Researcher: This site on human Rho GTPase-activating protein 6 (ARHGAP6) mixes lysines and arginines with exposed loop backbone, so an antibody Fv must accommodate positive charges, their greasy stems and bare peptide groups.

The target: LSLNPIYRQVPRLVDSCCQHLEKHGLQTVGIFRVGSSKKRVRQLREEFDRGIDVSLEEEHSVHDVAALLKEFLRDMPDPLLTRELYTAFINTLLLEPEEQLGTLQLLIYLLPPCNCDTLHRLLQFLSIVARHADDNISKDGQEVTGNKMTSLNLATIFGPNLLHKQKSSDKEFSVQSSARAEESTAIIAVVQKMIENYEALF

The starting Fv: VH: EVQLVQSGAEVKKPGESLKISCKGSGYSFTNYWIGWVRQMPGKGLEWMGIIYPGDSYTRYSPSFQGQVTISADKSISTAYLQWSSLKASDTAMYYCARHPYDEYSSYWFDYWGQGTLVTVSS VL: QSVLTQPPSVSGAPGQRVTISCTGSSSNIGAGYDVHWYQQLPGTAPKLLIYGNSNRPSGVPDRFSGSKSGTSASLAITGLQSEDEADYYCQSYDSSLSAYVFGGGTKLTVL

Modeller: All structures here are computed, and the binding outcomes derive from them rather than from measurement. Numbering is sequential along each chain. Binder residues carry VH or VL; unlabelled residues are the target's.

Researcher: Neither VH His99 nor VH Ser106 has a steady target contact. Is VH H99T/S106D likely to hurt the interaction?

Modeller: No, it is predicted to help, and this mutant becomes the incumbent, the design we build on. VH Asp106 forms a salt bridge with Lys38, while VH Thr99 makes no steady contact. Charge pairing may contribute, but the pose shifts and neither mutation is tested alone.

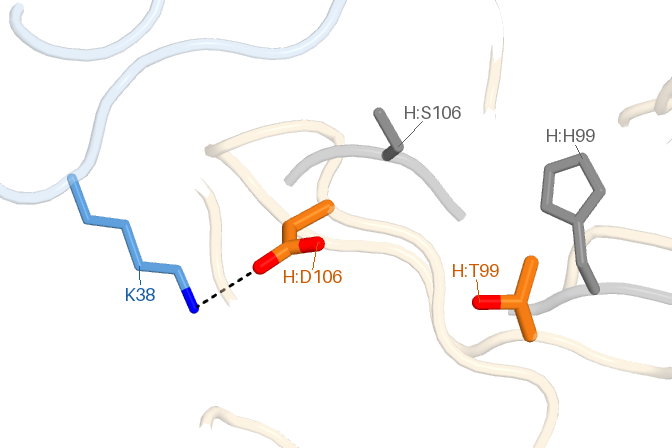
VH H99T/S106D with Lys38, showing old side chains in gray, new ones in orange and target residues in blue. The close-ups each come from a single predicted structure, whose polar contacts are dashed; the description keeps to bonds found in a majority of the models.

Researcher: VH Tyr104 hydrogen-bonds to Ser36 and Glu71 and lies against Lys38 and Val41. True or false: VH Y104W/D106S binds less tightly than the incumbent.

Modeller: True, as modelled. The tryptophan keeps the packing but lacks the Glu71 hydrogen bond, and the serine gives up the Lys38 bridge. Either loss could matter.

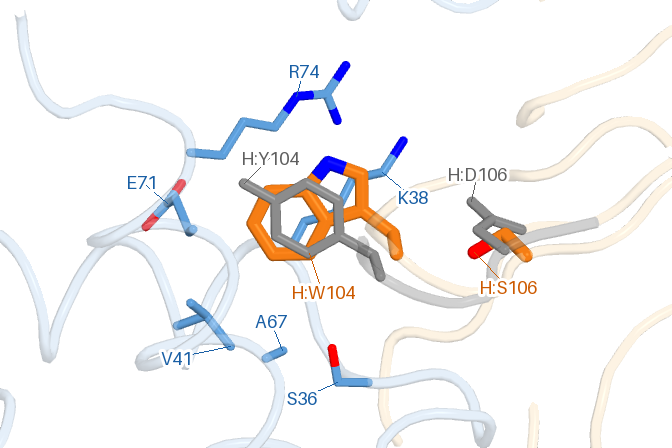
VH Y104W/D106S with Ser36, Lys38, Val41 and Glu71.

Researcher: VH Asp102 grazes Lys38 and Lys70. In what direction would VH D102E/D106S move binding?

Modeller: Slightly downward, in the prediction. The glutamate only brushes Gln176 and the pose shifts, perhaps leaving the lost Lys38 bridge uncompensated.

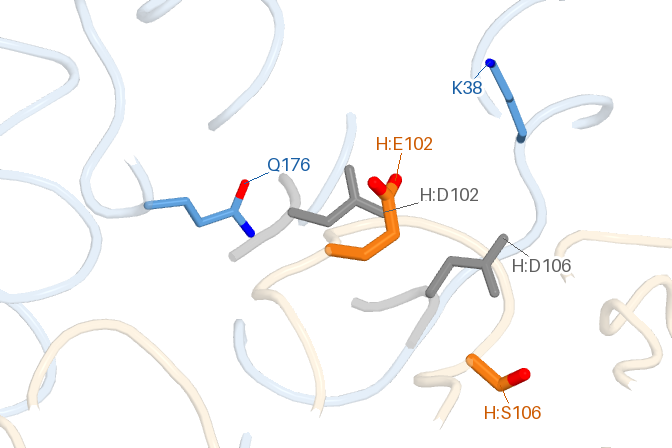
VH D102E/D106S with Lys38 and Gln176.

Researcher: VH Tyr57 rests against Arg33, Met149 and Asn153. Does VH Y57W/D106S compromise binding?

Modeller: No, it is a predicted improvement, and both mutations carry forward. VH Trp57 keeps those contacts, reaches Gly30 and hydrogen-bonds to the Lys148 backbone. The larger ring and its NH donor plausibly outweigh the lost bridge.

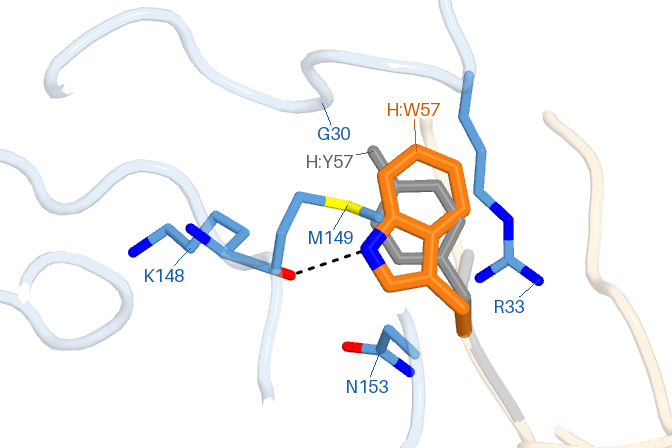
VH Y57W with Gly30, Arg33, Lys148 and Met149.

Researcher: Suppose VH W57Y/S106T replaces that indole and a serine with no steady contact. What happens?

Modeller: Binding is expected to weaken. The threonine only skims Ser36, and the tyrosine loses the Gly30 contact and Lys148 hydrogen bond, the likelier cause.

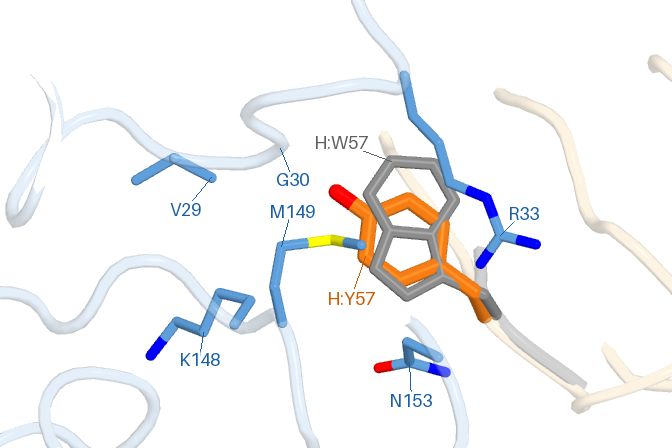
VH W57Y with Gly30, Arg33 and Lys148.

Researcher: VH Ile50 has no stable target contact. Will VH I50W/W57Y engage the target more strongly?

Modeller: No, less strongly, by prediction. VH Trp50 finds no target partner, and the Lys148 hydrogen bond again disappears, which may explain the decline.

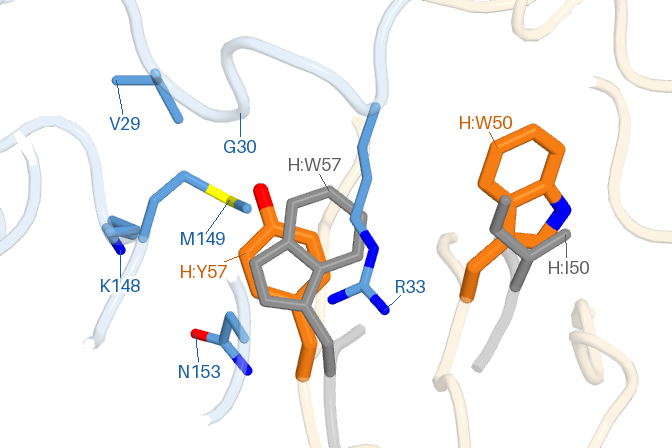
VH I50W/W57Y with Gly30, Lys148 and Met149.

Researcher: In CDR-H3, VH Glu103 pairs with Arg74, VH Ser105 touches Val34 and VH Ser106 is unengaged. Is VH E103I/S105E/S106H likely to hurt?

Modeller: No, predicted binding stays about the same, so the incumbent remains. The isoleucine lies against Lys70, Glu71 and Arg74, the new glutamate pairs with Lys70, and the histidine bonds to the Ser36 backbone. Losing the Arg74 bridge and hydrogen bonds elsewhere may offset these gains.

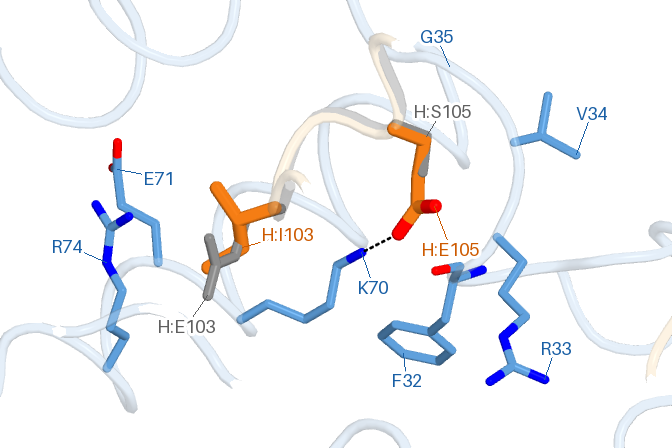
VH E103I/S105E with Val34, Lys70, Glu71 and Arg74.

Researcher: VH Asn31 grazes Arg180, Ala181 and Ser184. True or false: VH N31T/W57Y/E103L/S105E binds less tightly.

Modeller: False; computed binding is roughly equal, and the incumbent stays. The threonine bonds to Gln176, the leucine spreads over Ala67, Lys70, Glu71 and Arg74, and the glutamate pairs with Lys70. Together they may balance losing the indole and the Arg74 bridge.

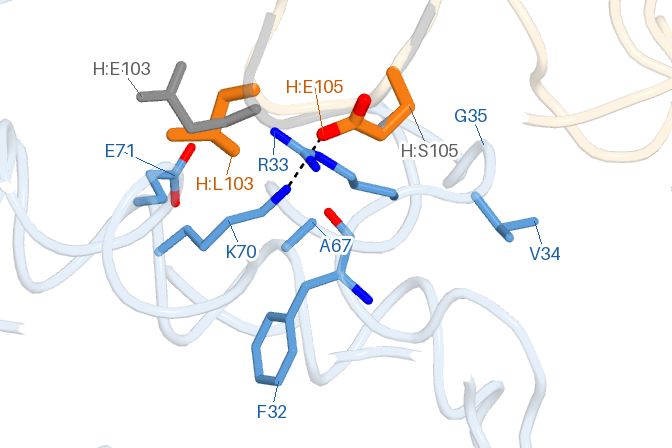
VH E103L/S105E with Ala67, Lys70 and Glu71.

Researcher: VH Pro100 and VL Ser95 lack steady contacts. Which way would VH P100S/E103I/S105E with VL S95D move binding?

Modeller: Upward, in the prediction, and all four carry forward. VH Ile103 covers Lys70, Glu71 and Arg74. VH Glu105 lies along Phe32, Arg33 and Val34 and bridges to Lys70, while VL Asp95 bridges to Arg40. VH Ser100 stays unengaged. Well-placed acids plausibly suit this basic surface, though no single mutation can take the credit.

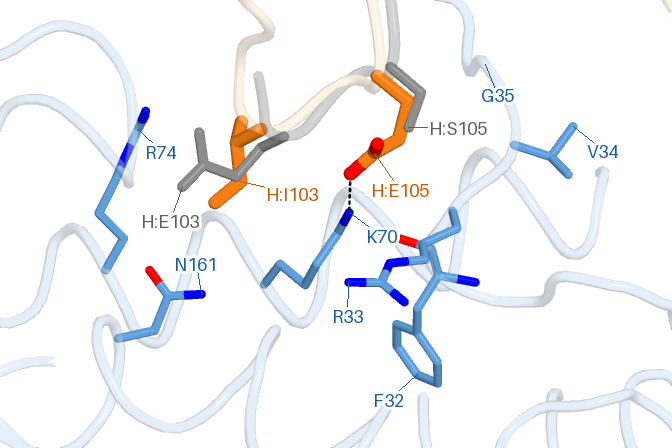
VH E103I/S105E with Phe32, Lys70 and Arg74.

Researcher: Does VL D95Y, replacing that partner of Arg40, compromise binding?

Modeller: No, it is predicted to match the incumbent, which stays. The tyrosine has no steady contact, so the bridge seems dispensable, or else new CDR-H1 contacts around Gln176 compensate.

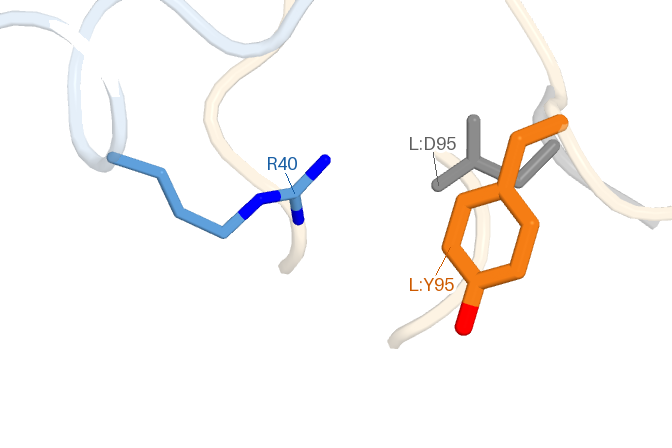
VL D95Y with Arg40.

Researcher: VL Ser98 makes no steady contact. Suppose VL S98Y joins VH W57Y/I103E, at the positions facing Lys148 and Arg74. What happens?

Modeller: Little change is predicted, and nothing carries forward. VL Tyr98 meets Val34, while VH Glu103 pairs with Arg74 and bonds to Ser177, possibly making up for the lost Lys148 hydrogen bond.

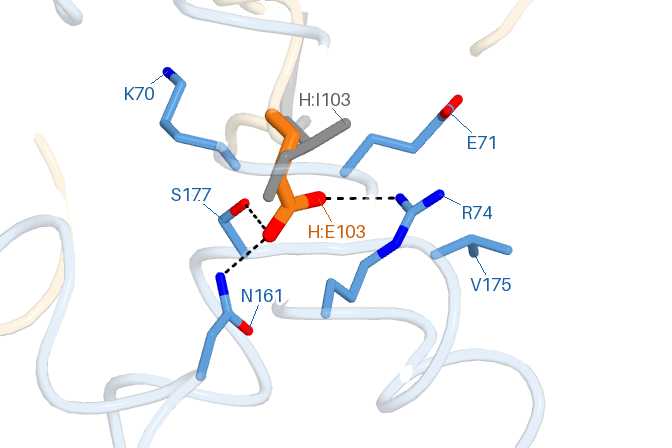
VH I103E with Lys70, Arg74 and Ser177.

Researcher: VH Tyr101 skims Phe173, Ser174 and Val175. Will VH W57Y/Y101W/I103E engage more strongly?

Modeller: No, less strongly, as modelled. VH Trp101 gains a backbone bond with Ser177, and VH Glu103 bonds to Asn161 and Ser177 but forms no Arg74 bridge. The Lys148 bond and Arg40 bridge also vanish, so the losses may outweigh the gains.

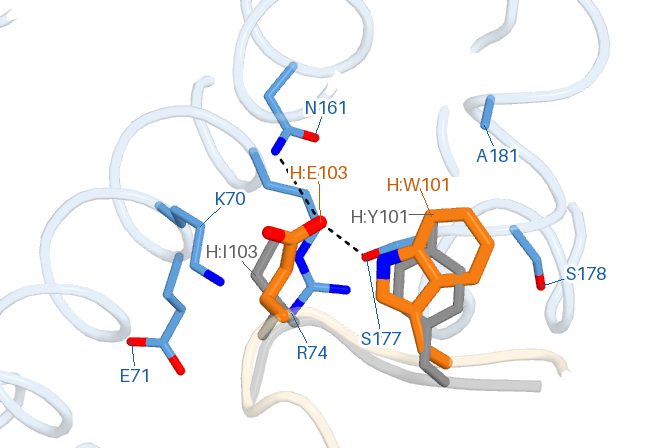
VH Y101W/I103E with Arg74, Asn161 and Ser177.

Researcher: Is VH S106H with VL S98Y, replacing two unengaged serines, likely to hurt?

Modeller: No, the computed interaction is about the same, and the incumbent holds. The histidine bonds to the Ser36 backbone and touches Lys38, while the tyrosine brushes Val34 and His63. These contacts apparently add little.

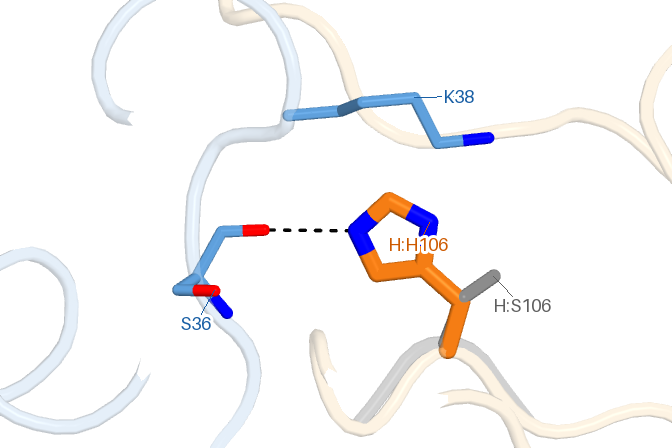
VH S106H with Ser36 and Lys38.

Researcher: VH Asn31 now rests against Gln176. True or false: VH N31S/S106H with VL S98Y binds less tightly.

Modeller: False; it is predicted to bind slightly more tightly, and all three carry forward. Only VH N31S separates it from the previous mutant, so the edge appears to come from there. The smaller side chain may fit closer to the helix, where it touches Ala181 and Glu182 and bonds to the Ala181 backbone.

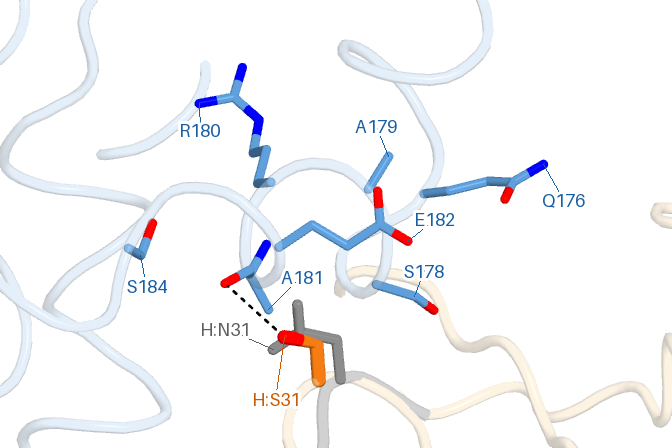
VH N31S with Gln176, Ala181 and Glu182.

Researcher: VH Glu105 pairs with Lys70. In what direction would VH E105W move binding?

Modeller: Downward, by prediction. The tryptophan keeps the loop packing and bonds to the Phe32 backbone, but cannot form the salt bridge. That suggests the charge matters, although VH Ser31 also loses its helix contacts.

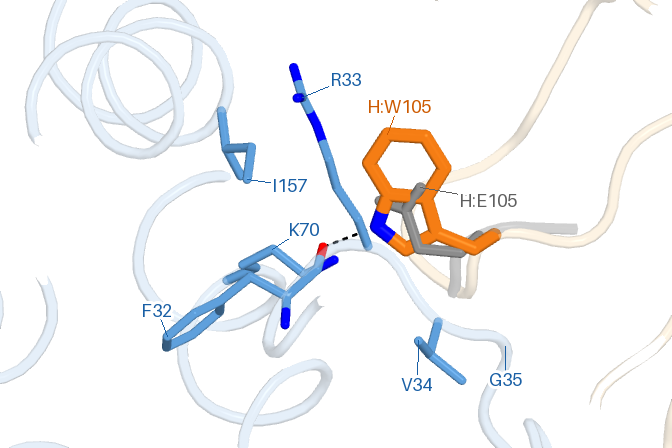
VH E105W with Phe32, Arg33, Val34 and Lys70.

Researcher: Does VH S31D/W57Y, at the residues bonded to the Ala181 and Lys148 backbones, compromise binding?

Modeller: No, modelled binding matches the incumbent, which stays. Both bonds go, and the aspartate only grazes Ala181 and Ser184. New links from VH Asp102 to Lys38 and VH Arg59 to the Arg33 backbone may compensate.

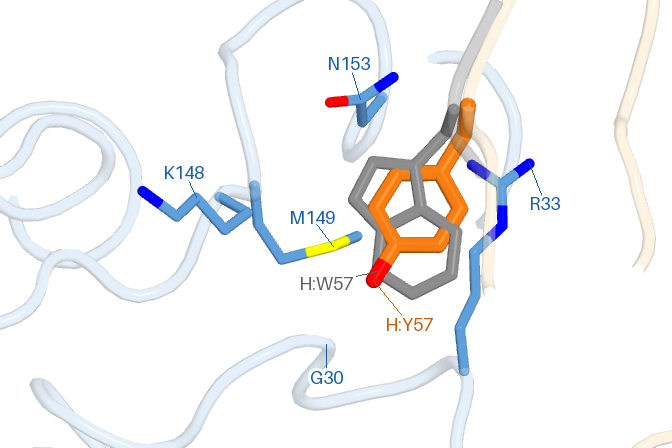
VH W57Y with Arg33, Lys148 and Met149.

Researcher: VH Tyr32 touches Ser178 and bonds to Glu182. Suppose VH Y32S is introduced. What happens?

Modeller: Little change is expected, so the tyrosine stays. The serine bonds to Ser178 while VH Ser28 and VH Ser31 bond to Glu182, suggesting that neighbours can cover for the ring.

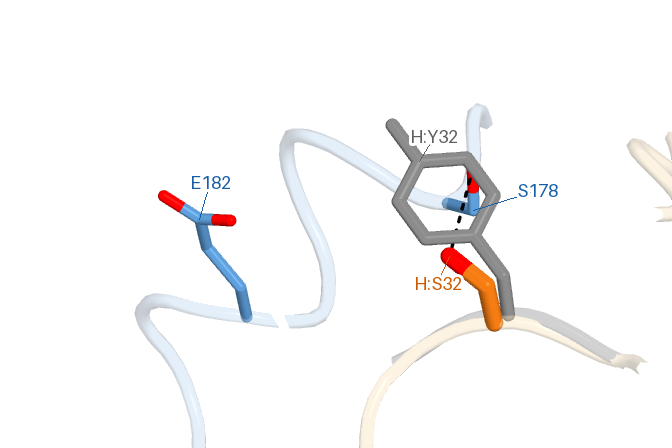
VH Y32S with Ser178 and Glu182.

Researcher: Will VH S31N/W57Y/I103E, at the contacts with Ala181, Lys148 and Arg74 respectively, engage more strongly?

Modeller: No, less strongly, in the prediction. The asparagine keeps the Ala181 bond and the glutamate pairs with Arg74, but the Lys148 bond goes, as does the packing of VH Tyr104 against Glu71. Those losses may be responsible.

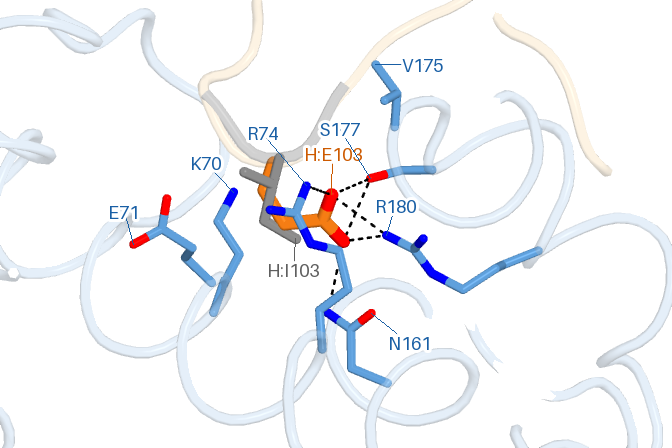
VH I103E with Lys70, Glu71 and Arg74.

Researcher: Which design comes out best overall?

Modeller: The incumbent, carrying VH N31S/Y57W/H99T/P100S/E103I/S105E/S106H and VL S95D/S98Y. It is predicted to bind far better than the start, with a confidently modelled interface.

Its sequence: VH: EVQLVQSGAEVKKPGESLKISCKGSGYSFTSYWIGWVRQMPGKGLEWMGIIYPGDSWTRYSPSFQGQVTISADKSISTAYLQWSSLKASDTAMYYCARTSYDIYEHYWFDYWGQGTLVTVSS VL: QSVLTQPPSVSGAPGQRVTISCTGSSSNIGAGYDVHWYQQLPGTAPKLLIYGNSNRPSGVPDRFSGSKSGTSASLAITGLQSEDEADYYCQSYDDSLYAYVFGGGTKLTVL

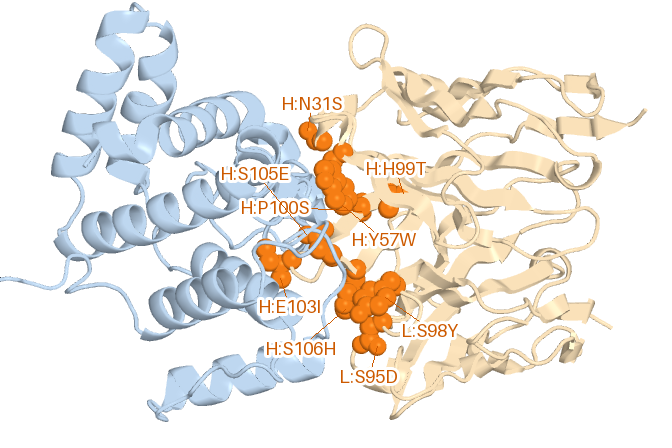
The whole final complex, with the target pale blue, the binder pale orange and side chains that differ from the start as orange spheres.

Researcher: What does this target want from a binder?

Modeller: The predictions favor acids facing its basic residues, most clearly VH Glu105 at Lys70. VH Asp55 also pairs with Arg33, though it is never varied, whereas VL Asp95 at Arg40 seems replaceable. They favor rings that both pack and donate hydrogen bonds: VH Trp57 to the Lys148 backbone and VH Tyr104 to Glu71. An aliphatic residue at VH 103 suits the stems of Lys70 and Arg74, though its benefit is never isolated, and a small serine at VH 31 adds a slight edge.

They argue against tryptophan at VH 105 and, less certainly because other mutations come along, at VH 50, 101 and 104. Mutants that restore tyrosine at VH 57 at best break even.